Scientist: The target is a bacterial PIN domain-containing protein: MVNKFVDTNIFIEVFVRFGNKSDRCKALLKEAKNLQTSSFVFSEIEWVLRSAYELDKRVVVKCLKTVISSNIEIDNKMILVKAIEFYESHTVDWTDCLNIFLIKDDNVREIYSYDKGLSKFNWVKRLEP

The starting design is an 86-residue minibinder: MKLKFTKNSSDEEIAKELRELAEEGELGLKPIVRAMERREKETGKPASLEDALEDARDYMEENFGEDEAEYMDDAMEKIKKALEKN

Folding the sequences together gives this model.
């Protein structure tokens, strides 16, 4: 069985847009089988929804959870679930959540960064060069 | 999408309806509503629908690229067609 990849703009059509293209994307996701997407697409969804459409974080989280709950095959799904839950409950950037949970799974606990906001993640130590 | 305003509606009436639709679930209208809000803040009066649509298109193209601008063109066409029915 060969999967087909679902790119970011298909999800944007489903979540926020309207018109014939949006309707076709909704039909695709409802009816098609053997779909996959990637964790990077989650980051693009969040960025477009937060930045272009200026949606509240709570709405964006609901959209990300909808993708997670679907039958679409997703790399690093369990890491994404944990990252989404942390993102929902804390004032942190999505990209930070994803990166920090990815390195947690690898048992990496030290990170070089100038971003003081990483202090929200209590299992990592931030280092400045 | 079902619009209640017509070609004879005031800019204030149009802005109110679009804001309500965006809040109730027509999330794709948010860039248009934000463009209206920016013009209202700058001028002290409601923006015309045509100005808001053009501003939203330019803003989306400049900051988010051609795919978002194309959506604005499609949205503008859909709104204009809905206006013809009212």

How does it sit on the target?

Colleague: The structures and binding effects here are all model predictions, not experimental findings. The binder's second helix lies against target V16, F18, Y53, E54 and L55. Its third reaches W47, S51, A52 and Y53, and its fourth meets R17, F18, K21 and Y53. Each design is compared with the parent sequence, meaning the best so far.

Scientist: Binder P31, in the second helix, rests against target Y53. How would P31V fare?

Colleague: Likely worse than the parent sequence. No reliable bound arrangement emerges. Proline's compact ring may fit against the tyrosine in a way branched valine cannot.

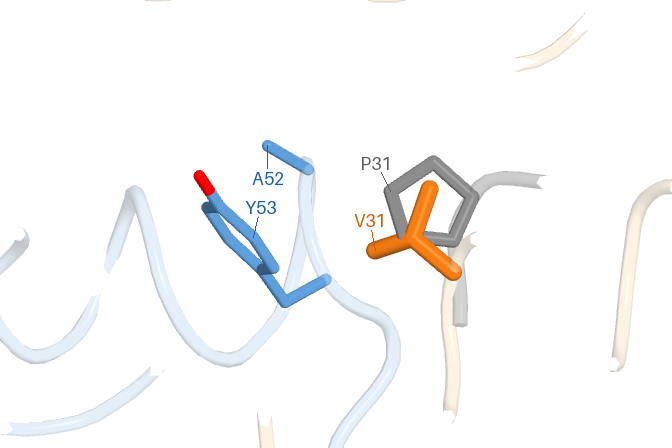
P31V near target A52 and Y53, with the old side chain gray, the new one orange and target residues blue. Here and below, any dashes link polar atoms that lie close in one sampled model; the text follows the consensus of the predictions, so the two can differ.

Scientist: Binder A75, in the fourth helix, touches target F18. Would A75V leave binding unaffected?

Colleague: Essentially yes, by prediction, so alanine stays. Valine still touches F18, while binder R34 loses its salt bridge to target E54. The extra bulk seems tolerated but unrewarded.

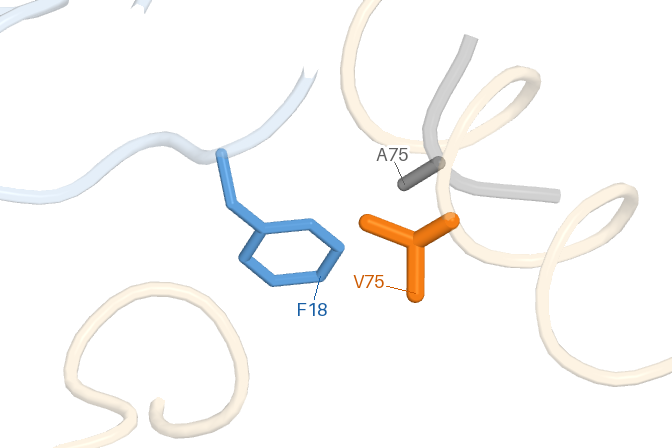
A75V beside target F18.

Scientist: Binder D67, in the same helix, only grazes target N9 and R17. Keep or toss D67E?

Colleague: Toss; predicted binding worsens. The complex becomes uncertain, which such marginal contacts don't explain.

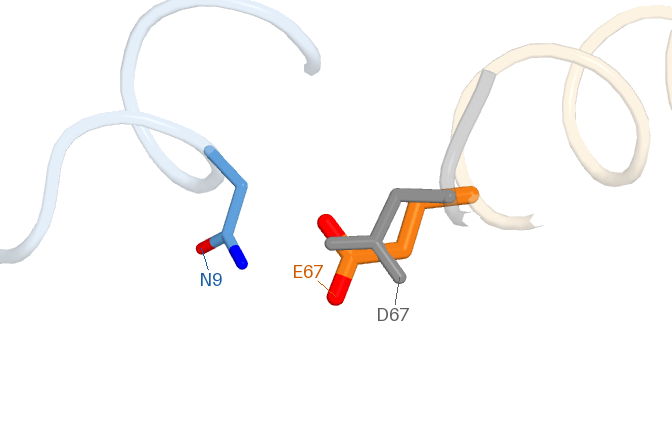
D67E near target N9.

Scientist: Binder F64, in the third helix, lies against target W47, S51 and A52. Say whether F64V raises binding.

Colleague: It doesn't; it is expected to lower it. The binder finds no dependable placement, perhaps because valine is too short to cover that patch.

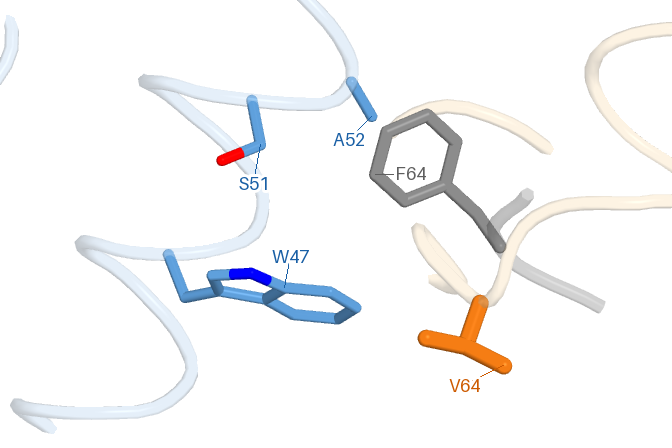
F64V laid onto the earlier design's pose, with target W47, S51 and A52.

Scientist: Binder L27, in the second helix, contacts target V16 and L55. Does the L27Y design hold on more tightly?

Colleague: Yes, the modelled grip is far tighter, and this becomes the parent sequence. Tyrosine keeps both contacts and reaches target V59, so its ring probably covers more of this hydrophobic surface. Binder K30 also gains packing on target Y53 and a hydrogen bond to the backbone of E54.

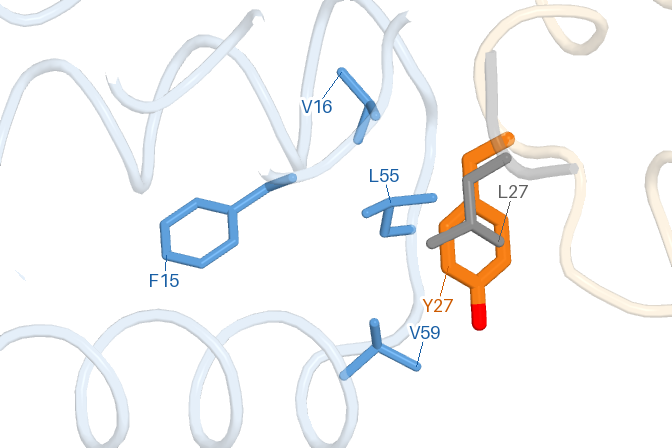
L27Y among target F15, V16, L55 and V59.

Scientist: Binder E68, in the fourth helix, forms a salt bridge with target R17 and both hydrogen-bonds to and leans on Y53. How would E68N compare?

Colleague: Likely far worse than the parent sequence. Asparagine makes only a hydrogen bond to R17. Shorter and neutral, it apparently cannot tie the two target residues together.

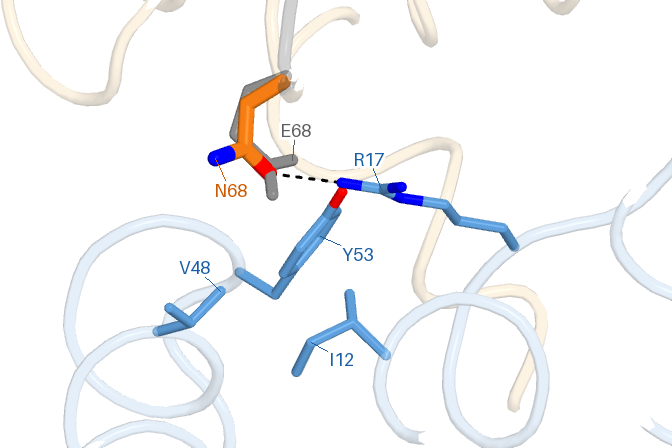
E68N with target I12, R17, V48 and Y53.

Scientist: Binder L29, in the second helix, sits against target F18. Is it true that L29A makes no difference?

Colleague: No, predicted binding drops sharply, and no convincing complex forms. Trimming leucine to a methyl group probably removes hydrophobic cover from F18, and may weaken the binder's own packing.

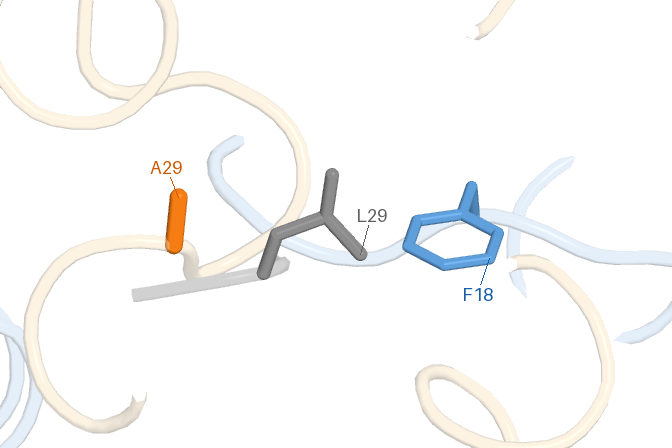
L29A beside target F18.

Scientist: Binder K78, in the fourth helix, touches target F18 and G19. Is K78V one to keep or toss?

Colleague: Keep; predicted binding improves, so it joins L27Y in the parent sequence. Valine touches only F18, and binder M60 loses contact with target Y53. The gain may come from placing a compact hydrophobic group, instead of a flexible charged one, beside the aromatic ring.

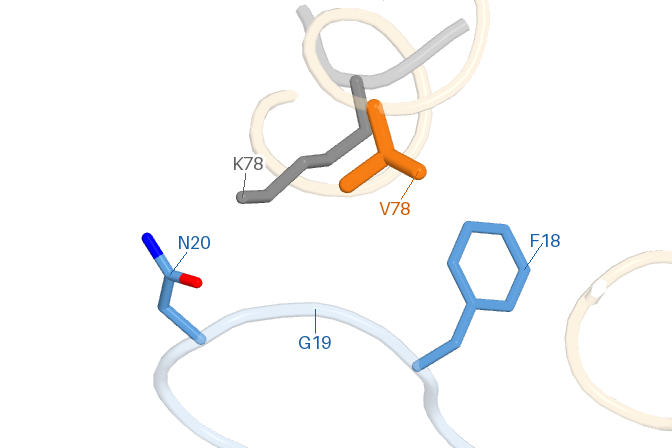
K78V near target F18, G19 and N20.

Scientist: Binder Y71, also in the fourth helix, packs against target R17, F18 and Y53. Does Y71E raise binding?

Colleague: It doesn't; it lowers predicted binding greatly, leaving the placement unresolved. Glutamate presumably cannot replace a broad ring between two aromatic residues, even with an arginine nearby.

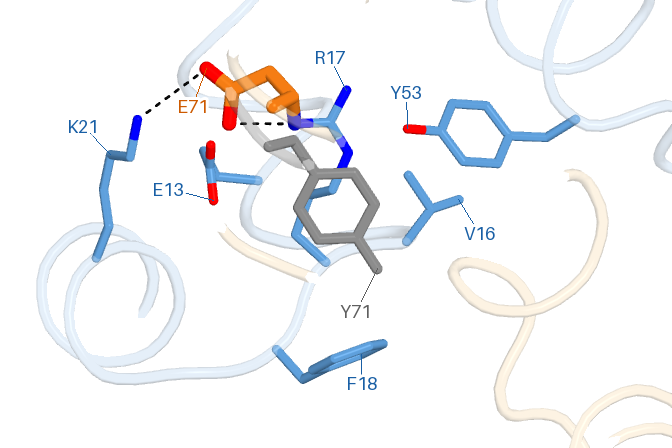
Y71E among target E13, V16, R17, F18, K21 and Y53.

Scientist: Does Y71F, at that same position, give a tighter hold?

Colleague: Seemingly not; the modelled grip loosens. Phenylalanine retains all three contacts, so they don't explain the loss. Tyrosine's hydroxyl may suit the partly polar surroundings, though no specific hydrogen bond is evident.

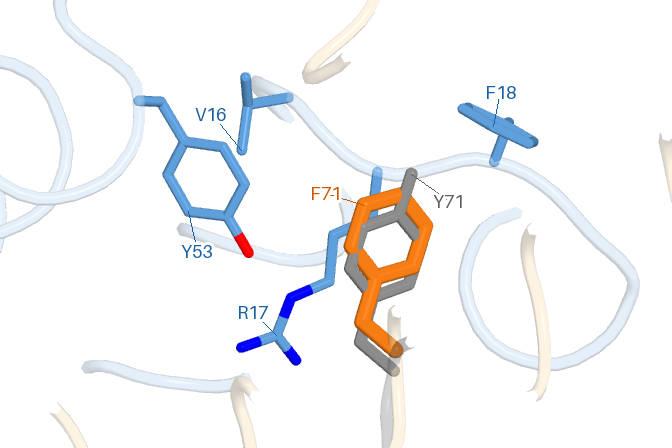
Y71F with target V16, R17, F18 and Y53.

Scientist: Binder E66, in the fourth helix, has no lasting contact with the target. Were it E66D, how would the design do?

Colleague: Likely on par with the parent sequence, which stays. Aspartate also makes no stable contact, and shortening an uninvolved acid probably matters little. Binder E70 picks up a salt bridge to target K21 without evident benefit.

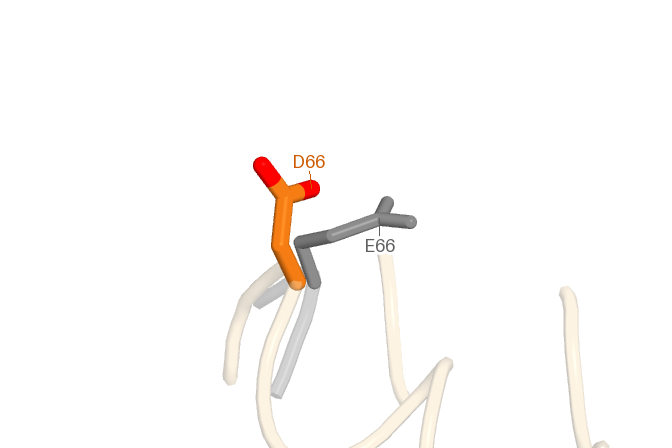
E66D, with no target residue close enough to draw.

Scientist: Binder S48 is in a loop, with no persistent target contact either. Would S48K leave binding as it is?

Colleague: Yes, it is predicted to be essentially unaffected, and serine stays. Binder M60 regains target Y53, but the lysine itself seems too remote to contribute.

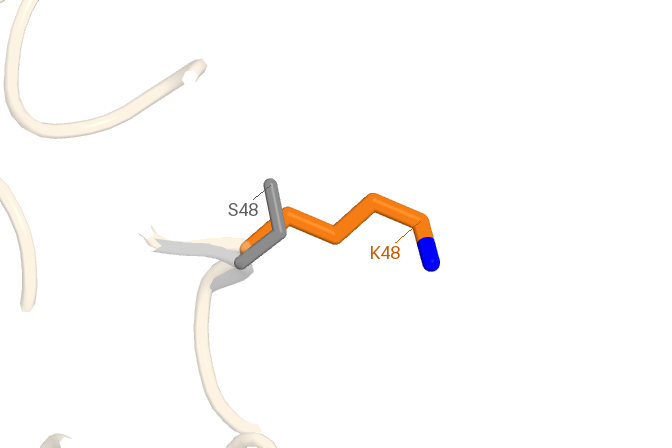
S48K, with no target residue near enough to show.

Scientist: Binder G28, in the second helix, makes a backbone-to-backbone hydrogen bond with target V16. G28I: keep or toss?

Colleague: Toss; predicted binding worsens greatly. Isoleucine presses against target V16 and F18, and the backbone bond disappears. Binder L29 loses F18, K30 loses its bond to the E54 backbone, and D67 loses a salt bridge it makes to R17 in the parent sequence. New contacts appear, including binder Y71 with target E13, but the side chain seems to wedge a close fit apart.

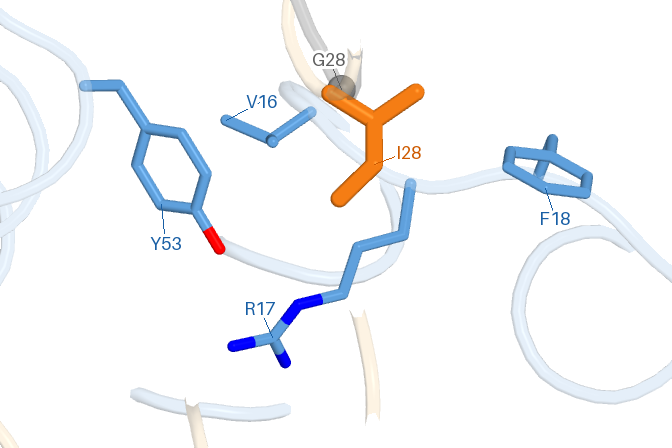
G28I among target V16, R17, F18 and Y53.

Scientist: Methionine is more flexible. Say whether G28M raises binding over the glycine.

Colleague: It doesn't; computed binding is far lower. The backbone bond to target V16 survives, and methionine touches F18. However, binder L29 and Y71 stop packing on F18, and D67 again loses R17. New hydrogen bonds from binder R34 and Y71 to the target backbone don't compensate. Both mutations suggest that bulk here displaces better contacts.

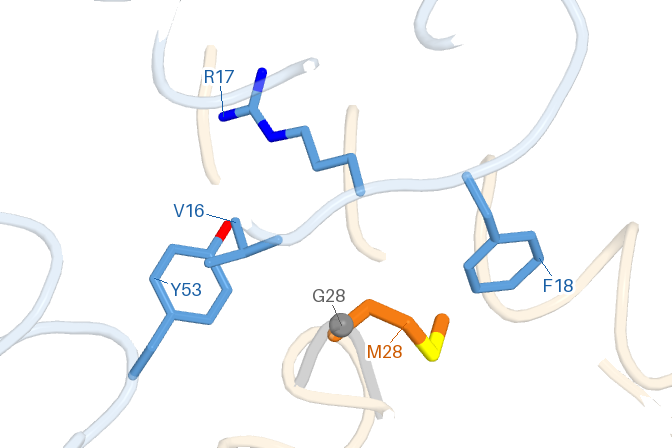
G28M among target V16, R17, F18 and Y53.

Scientist: Back to binder F64, on target W47, S51 and A52. Does the F64A design grip more firmly?

Colleague: Seemingly not; the predicted grip is far looser, with no trustworthy bound structure. Together with the valine design, this suggests the patch needs a large side chain.

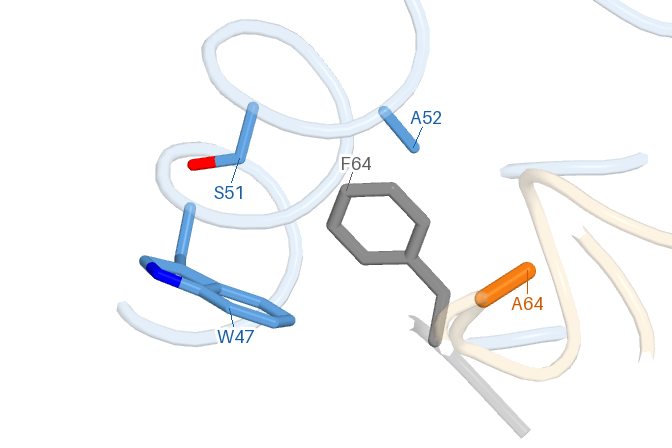
F64A laid onto the earlier design's pose, with target W47, S51 and A52.

Scientist: Binder D67 now has that salt bridge to target R17. How would D67E fare in the current parent sequence?

Colleague: Likely about level, so aspartate stays. Glutamate trades the salt bridge for a hydrogen bond to target N9, and binder K30 loses Y53. The same mutation was predicted to hurt the starting design, so perhaps the interface with Y27 and V78 absorbs it more easily.

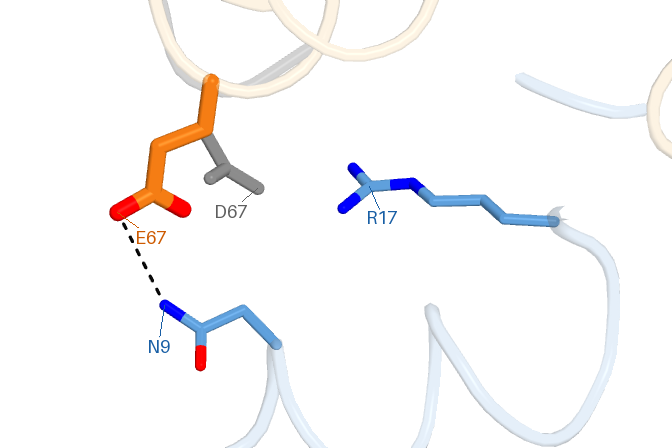
D67E with target N9 and R17.

Scientist: Binder E68 still links target R17 and Y53. Is it true that E68L leaves binding unchanged?

Colleague: No, it is expected to fall steeply. Leucine contacts target V48 instead, binder D67 loses R17, and K30 shifts from Y53 and E54 to L55. Binder R34 gains a bond to the A52 backbone, but the new contacts apparently cannot replace glutamate's polar links.

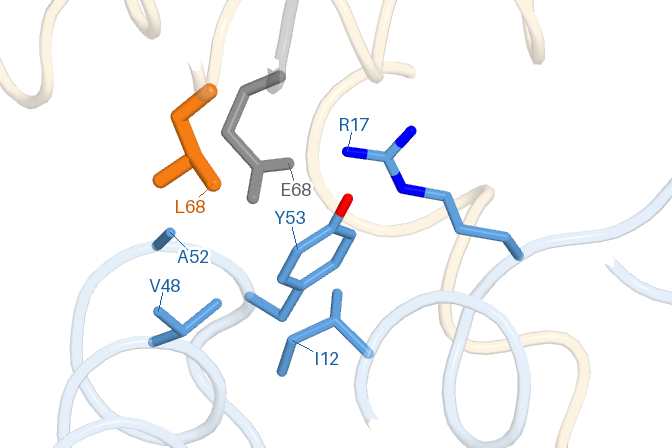
E68L among target I12, R17, V48, A52 and Y53.

Scientist: And E68I in place of that same glutamate: keep or toss?

Colleague: Toss; predicted binding is far worse, and the binder has no well-defined position. All three replacements lack the carboxylate, which suggests that its charge and reach matter here.

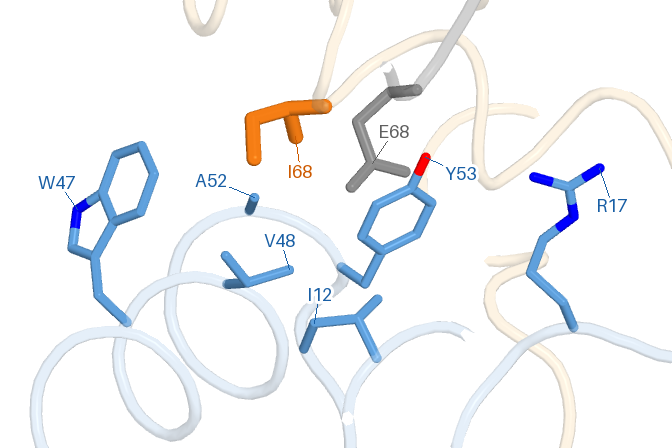
E68I among target I12, R17, W47, V48, A52 and Y53.

Scientist: Which design is best overall?

Colleague: The one carrying L27Y and K78V. It is predicted to bind far better than the start, with a confidently modelled interface. Its sequence is: MKLKFTKNSSDEEIAKELRELAEEGEYGLKPIVRAMERREKETGKPASLEDALEDARDYMEENFGEDEAEYMDDAMEVIKKALEKN

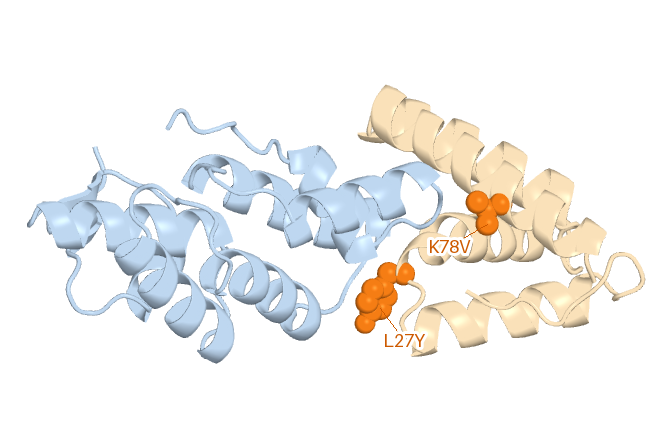
The whole final complex, with the target pale blue, the binder pale orange and side chains that differ from the start as orange spheres.

Scientist: What does this target want from a binder?

Colleague: The predictions favor hydrophobic cover on three patches. Binder Y27 lays a ring over target V16, L55 and V59, and F64 covers W47, S51 and A52. Target F18 is surrounded by binder M1, L29, Y71, A75 and V78, with tyrosine preferred to phenylalanine at 71 and valine to lysine at 78.

They also favor glycine at binder 28 for a close approach to target V16, proline at 31 against Y53, and glutamate at 68 linking R17 and Y53. Salt bridges from binder R34, D67 and D74 to target E54, R17 and K21 complete the interface, though the first two can be lost without an obvious predicted cost.

The models argue against shrinking binder L29 or F64, adding bulk at G28, putting an acid at Y71 or neutralizing E68. Changes away from the interface, as at 48 and 66, are expected to do little.